# Substitutions in an antibody Fv modelled against Csx3

The target is the bacterial CRISPR-associated protein Csx3.

Target sequence: MNSYKVTLGQEEDGSSLLKLAFGEPASNGEIVVDAVTAIHALDLKGGRLIRINGPASLPVAVAISHEVGHKYGVVAVWDPKIGKYVVAISHDPDLRIGDLID

Starting Fv, numbered sequentially along each chain: VH: QVQLQESGPGLVKPSETLSLTCTVSGGSISSSRDYWGWIRQPPGKGLEWIGSIYHNGNTSYNPSLKSRVTISVDTSKNQFSLKMNSMTAADTAVYYCARQEYVRDERRGRVWYLVFGYWGQGTLVTVSS VL: QSALTQPPSVSGAPGQRVAISCTGSSANSGKGSTVHWYQQLPRTAPKLLIYGGDQRPSGVPDRFSGSQSGTSASLVITGLQPEDEADYFCQSTDSFLSMLVFGTGTKVTVL

The predicted pose of the binder on its target:
Amino acid sequence: MNSYKVTLGQEEDGSSLLKLAFGEPASNGEIVVDAVTAIHALDLKGGRLIRINGPASLPVAVAISHEVGHKYGVVAVWDPKIGKYVVAISHDPDLRIGDLID
Amino acid sequence: QVQLQESGPGLVKPSETLSLTCTVSGGSISSSRDYWGWIRQPPGKGLEWIGSIYHNGNTSYNPSLKSRVTISVDTSKNQFSLKMNSMTAADTAVYYCARQEYVRDERRGRVWYLVFGYWGQGTLVTVSS
Amino acid sequence: QSALTQPPSVSGAPGQRVAISCTGSSANSGKGSTVHWYQQLPRTAPKLLIYGGDQRPSGVPDRFSGSQSGTSASLVITGLQPEDEADYFCQSTDSFLSMLVFGTGTKVTVL
Repeated sequence: MNSYKVTLGQEEDGSSLLKLAFGEPASNGEIVVDAVTAIHALDLKGGRLIRINGPASLPVAVAISHEVGHKYGVVAVWDPKIGKYVVAISHDPDLRIGDLID
Repeated sequence: QVQLQESGPGLVKPSETLSLTCTVSGGSISSSRDYWGWIRQPPGKGLEWIGSIYHNGNTSYNPSLKSRVTISVDTSKNQFSLKMNSMTAADTAVYYCARQEYVRDERRGRVWYLVFGYWGQGTLVTVSS
Repeated sequence: QSALTQPPSVSGAPGQRVAISCTGSSANSGKGSTVHWYQQLPRTAPKLLIYGGDQRPSGVPDRFSGSQSGTSASLVITGLQPEDEADYFCQSTDSFLSMLVFGTGTKVTVL
């Protein structure tokens, strides 16, 4: 049973986009395991920036961020209220935690 | 100061493959956190983004062109390249390479925008039999 | 396939004010998306003119200004000069299609 989907897309600037979506109904513990499994199945190459967009519980968000945080200089997460990506993890001297990316 | 220069053939026959190279000087692709793009402009018409690349080889492409476009980078030569298959007369255009960079909003705090800050001079590619 | 519409041309005499609109369709590219402006002088490459809707890069005269609200953006040139005769393009993103989109372009003619 696949309770959570993580797909790797492209952005217009060459950065990666993780698209998140719920699959079949499951407990949150099962959803976290499926999320990590889905990320491990991706061929993540790393880069300057990865964007994350889609529905996630806090445990899922933490697990996903852990899996990608070492491969990318910046991890930025979509905030639908602001309408921008918020930098959550940064190893970049310019794009800092809390910065907004359009 | 960064400079970009396109090179490649100015004439391509229909159905053949276009190959263009952009040589970067005054800066290093491999140490840059910027993105490198290709844009084209048919004579007397507007601009069309073709695609962009990061120095690690990650690419993005205009969906309408993706099936016939490959962008690559050679960091040892400080160059990035465009290959476009199956050229037609509709592909006649000036082709530009450009550097994409994040610039900060100076009024609204730390908001960043991706812009095309540096452009090559452009090279006309004509597709004609 | 551009989602950003501009008037094809505008004109003015030296010293006058001209305005160029850039309007997104009902797609996401013009809604909430930030618009940038490029100036293309005859037979030259485009140059960044305005970013972030209203920010001037170093070296751009203050007679160029930008504004943005909703799905609409505007570039205004006050005190129009002969050297401002150029094509002007807005640019944004279409996050639904994951692509960079340029406007249809506006030719500014100085009379």

All structures and binding effects are predicted from modelled interfaces rather than measured.

## Round 1

Two heavy-chain substitutions are made: T to I at position 59 and R to E at position 110. T59 grazes target Q10 and G14, while R110, in CDR-H3, forms a salt bridge with target D99 and hydrogen-bonds to the backbone of D94 and L100.

The variant is predicted to be a severely compromised binder and is discarded. It cannot be placed reliably on the target. A carboxylate facing D99 is a plausible cause, although the two effects cannot be separated.

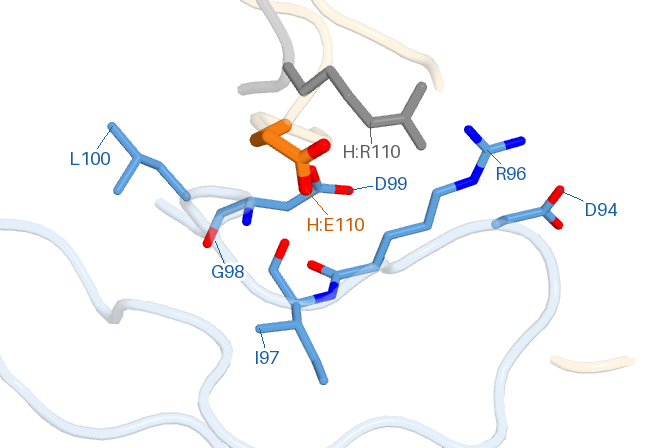
Heavy-chain R to E at position 110, overlaid on the earlier pose near target D94, R96, D99 and L100, with the old side chain gray, the new one orange and target residues blue. The close-ups each come from a single predicted structure, whose polar contacts are dashed; the description keeps to bonds found in a majority of the models.

## Round 2

The substitution is N to D at heavy-chain position 56, in CDR-H2, where the asparagine hydrogen-bonds to the backbone of target G46.

Weaker binding is computed, and N56 stays. The aspartate only brushes target G46 and G47, probably because it cannot donate a hydrogen bond as the amide can.

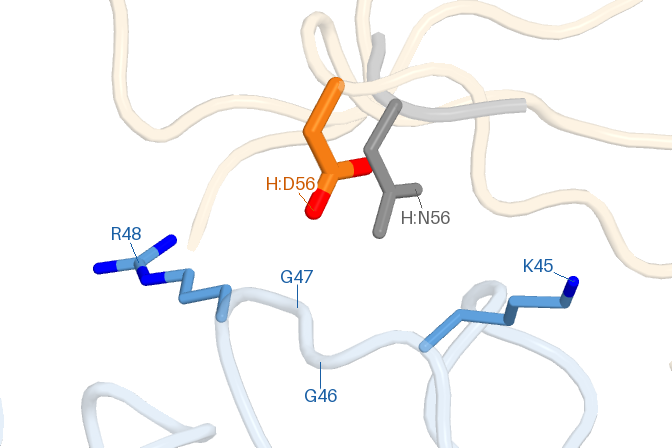
Heavy-chain N to D at position 56, beside target G46 and G47.

## Round 3

This round pairs D to Y at heavy-chain position 34 with T to A at light-chain position 93. D34 has marginal contact with target R48, and T93 rests against target E12.

Set against the running best, the variant is a stronger predicted binder, and both substitutions are carried forward. Each new residue keeps much the same contact. Nearby, target R48 gains a backbone hydrogen bond from heavy-chain S32 and packing from heavy-chain Y102, while heavy-chain R33 loses its packing there and its salt bridge to target D92. This rearrangement may help, but neither substitution can be credited alone.

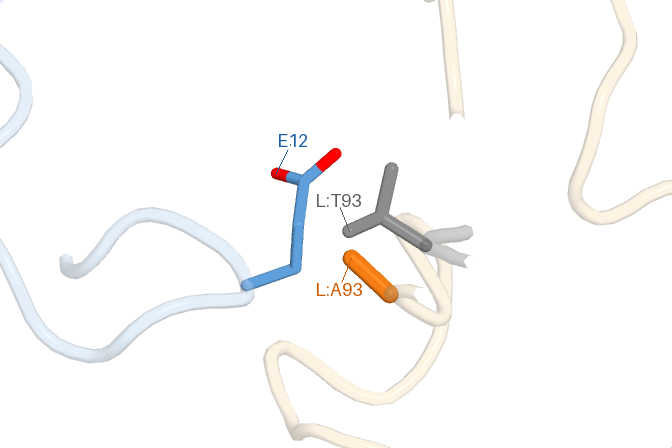
Light-chain T to A at position 93, beside target E12.

## Round 4

The substitution is W to L at heavy-chain position 112. The tryptophan lies against target D94, L95 and D99, hydrogen-bonds to D99, and pairs with the backbone of L100.

With leucine here, affinity is expected to rise, and the variant becomes the running best. L112 retains the backbone pairing and the packing on target D99, which gains a salt bridge from heavy-chain R104. The smaller side chain may give that arginine room to approach.

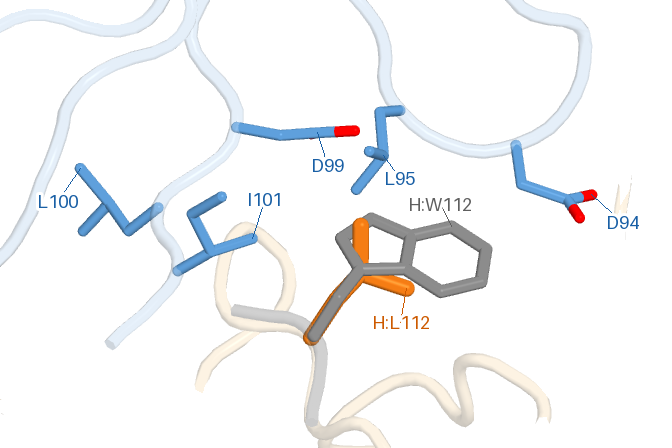
Heavy-chain W to L at position 112, among target D94, L95, D99 and L100.

## Round 5

The heavy chain receives R to N at position 104 and L to D at position 112. Both original residues contact target D99, through a salt bridge and packing respectively.

Together they sharply lower predicted affinity relative to the running best and are dropped. No dependable binding pose emerges. Removing a positive charge and adding a negative one beside D99 probably makes this patch repulsive, though the share of each is unknown.

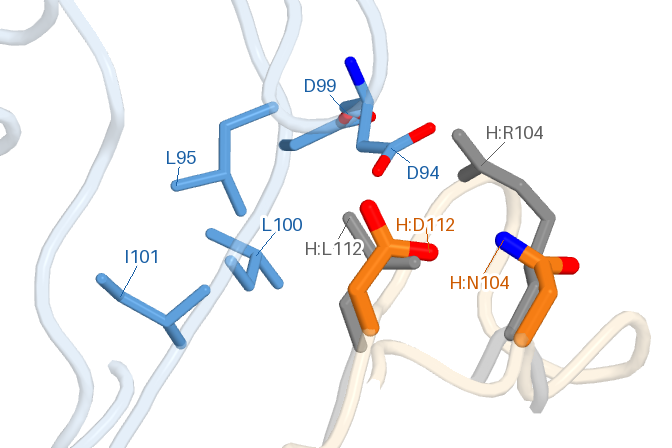
Heavy-chain R to N at position 104 and L to D at position 112, overlaid on the earlier pose near target D94, L95 and D99.

## Round 6

In the light chain's CDR-L3, the substitutions are M to W at position 99 and L to W at position 100. M99 skims target E12, and L100 packs against it.

The variant behaves in the model as a poorer binder and is not kept. Light-chain W100 adds a hydrogen bond to the backbone of target E12, but light-chain T34 loses its bond to target D102. Two bulky rings may disturb how the light chain sits.

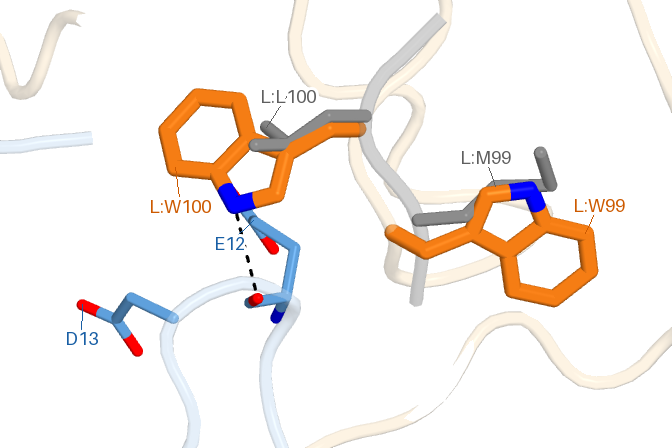
Light-chain M to W at position 99 and L to W at position 100, near target E12 and D13.

## Round 7

CDR-H2 takes Y to R at heavy-chain position 54 and N to R at position 58. Y54 packs against target R48, while N58 lightly contacts target G46 and G47.

Much weaker binding is computed, so the running best stands. The pose shifts: R54 hydrogen-bonds to the backbone of target D13, and R58 to target Q10, S16 and the G14 backbone. These bonds apparently fail to compensate for the displacement, which may reflect losing an aromatic ring and adding positive charge near R48.

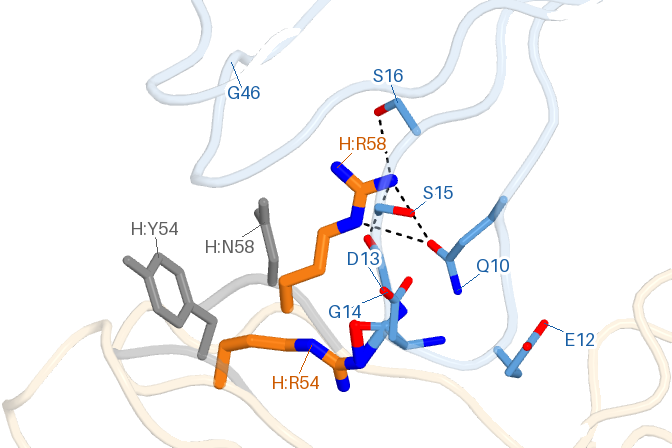
Heavy-chain Y to R at position 54 and N to R at position 58, near target Q10, D13, G14 and S16.

## Round 8

This round combines S to I at heavy-chain position 32 with K to E at light-chain position 31. The backbone of S32 hydrogen-bonds to target R48, and K31 grazes target W78.

Compared with the running best, this is a far weaker predicted binder, and it is set aside. I32 keeps the backbone bond and adds packing on target P93, while E31 makes no lasting contact. The contacts explain little, though extra bulk in CDR-H1 or negative charge near an acidic surface could contribute.

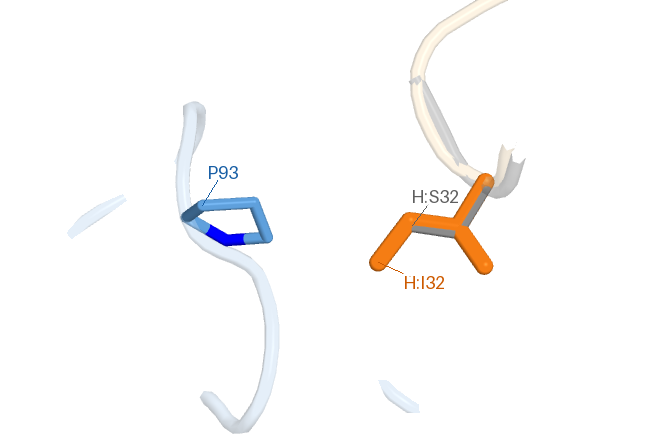
Heavy-chain S to I at position 32, beside target P93.

## Round 9

The light chain's CDR-L1 receives K to R at position 31 and G to R at position 32. The original residues sit at the margins of target W78 and D102, respectively.

With both arginines, affinity is expected to hold roughly steady, and neither is adopted. R31 has no persistent contact. R32 forms salt bridges with target E11 and E12, but its closeness to target R51 may cancel their benefit.

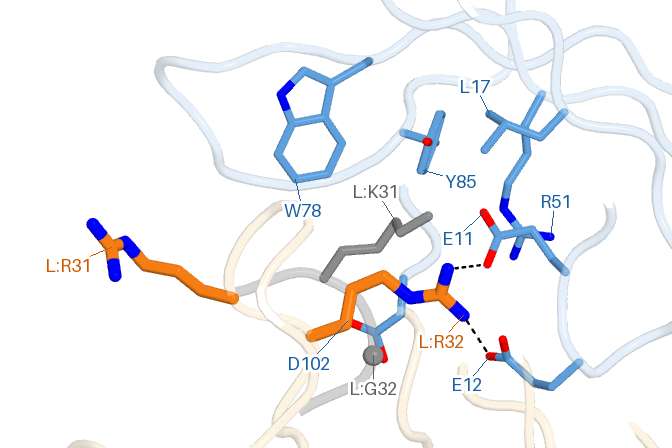
Light-chain K to R at position 31 and G to R at position 32, near target E11, E12, R51, W78 and D102.

## Round 10

The substitution is S to Y at heavy-chain position 32, where serine contacts target R48 through its backbone.

Relative to the running best, tyrosine lowers predicted affinity and is rejected. It keeps the backbone bond, lies across target D92, P93 and D94, and hydrogen-bonds to D94. However, heavy-chain R33 loses its packing on P93, suggesting that the ring displaces a useful neighbour.

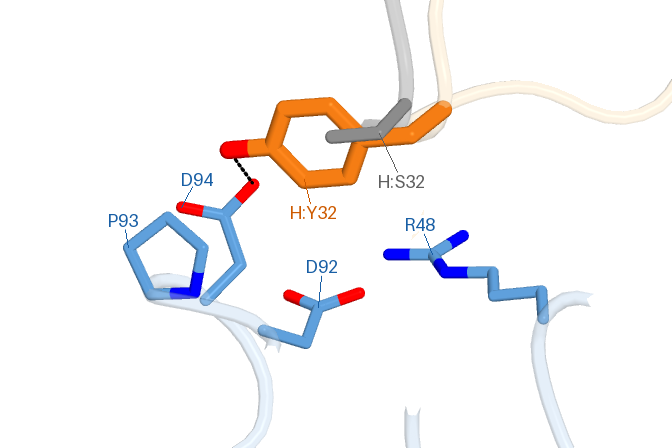
Heavy-chain S to Y at position 32, near target R48, D92, P93 and D94.

## Round 11

Next comes S to W at heavy-chain position 32, again replacing the serine whose backbone bonds to target R48.

This variant is also modelled as a compromised binder, and serine remains. Tryptophan covers the same target residues as tyrosine, and heavy-chain R33 again loses target P93. Both results suggest a preference for a small residue here, consistent with the isoleucine variant.

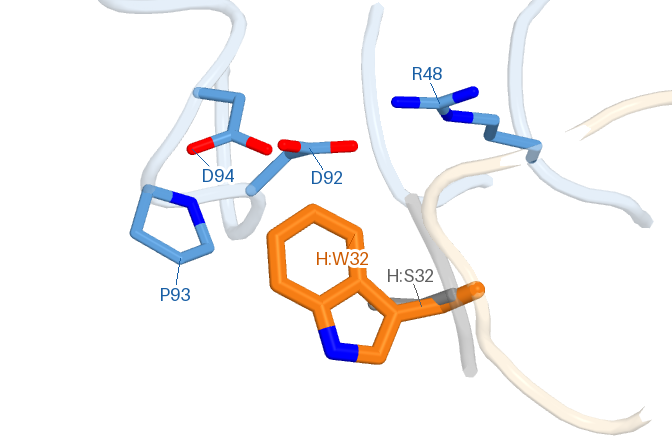
Heavy-chain S to W at position 32, near target R48, D92, P93 and D94.

## Round 12

The substitution is Q to R at heavy-chain position 100, at the base of CDR-H3. The glutamine makes no sustained contact with the target.

Tighter binding is computed, and the variant becomes the running best. R100 forms a salt bridge with target E12, probably because it has both the reach and the charge. Heavy-chain R104 also gains a hydrogen bond to the backbone of target D94, despite approaching the positively charged target R96.

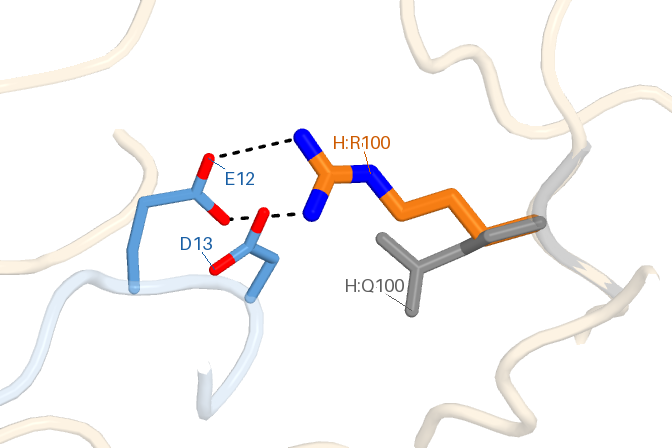
Heavy-chain Q to R at position 100, near target E12 and D13.

## Round 13

The substitution is S to E at light-chain position 95, where serine just reaches target E11.

The variant is predicted to bind about as well as the running best and is not retained. The glutamate has no stable target contact, so its charge probably matters little here.

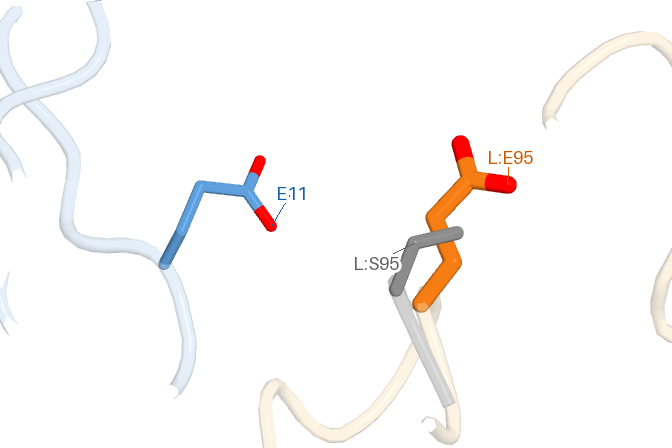
Light-chain S to E at position 95, near target E11.

## Round 14

The substitution is Y to F at heavy-chain position 102, whose ring packs against target R48 and L95.

With phenylalanine, affinity is expected to stay about level, and tyrosine is kept. Both contacts persist, suggesting that the hydroxyl is dispensable.

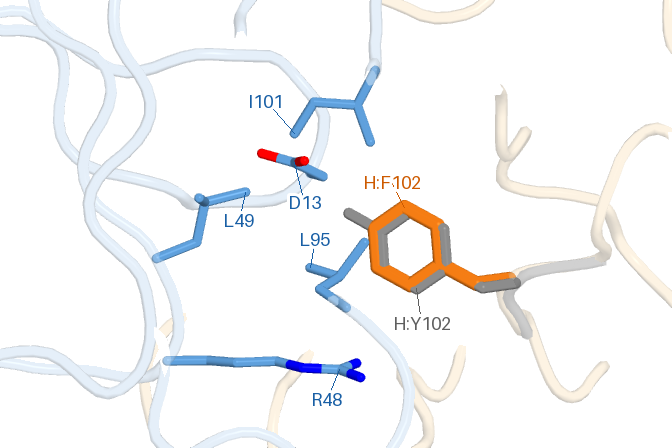
Heavy-chain Y to F at position 102, near target R48 and L95.

## The resulting design and the target's preferences

The best design is that of round 12. It carries heavy-chain Y34, R100 and L112 with light-chain A93, has a confidently modelled interface, and is predicted to bind far better than the starting Fv.

Final sequence: VH: QVQLQESGPGLVKPSETLSLTCTVSGGSISSSRYYWGWIRQPPGKGLEWIGSIYHNGNTSYNPSLKSRVTISVDTSKNQFSLKMNSMTAADTAVYYCARREYVRDERRGRVLYLVFGYWGQGTLVTVSS VL: QSALTQPPSVSGAPGQRVAISCTGSSANSGKGSTVHWYQQLPRTAPKLLIYGGDQRPSGVPDRFSGSQSGTSASLVITGLQPEDEADYFCQSADSFLSMLVFGTGTKVTVL

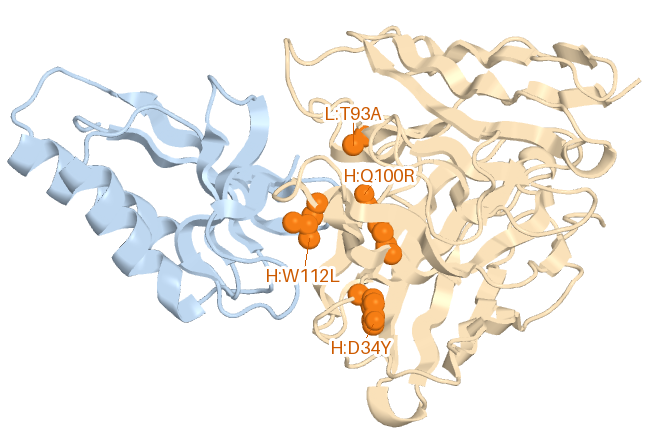
The whole final complex, with the target pale blue, the binder pale orange and side chains that differ from the start as orange spheres.

The predictions favor positive charge directed at exposed target carboxylates: heavy-chain R100 at E12, R104 at D99 and R33 at D94. They favor leucine over tryptophan at heavy-chain position 112, which, with R110, pairs with the backbone of target L100. Around target R48, they favor a small residue at heavy-chain position 32 and an aromatic ring at 102, and they support keeping heavy-chain Y54 and N56. The light chain contributes A93 and L100 against target E12, and T34 bonded to target D102.

Acidic residues facing target D99, paired arginines in CDR-H2 and paired tryptophans in CDR-L3 appear best avoided, although these were tested only in double substitutions. Added contacts tend not to improve predicted binding when they displace existing ones.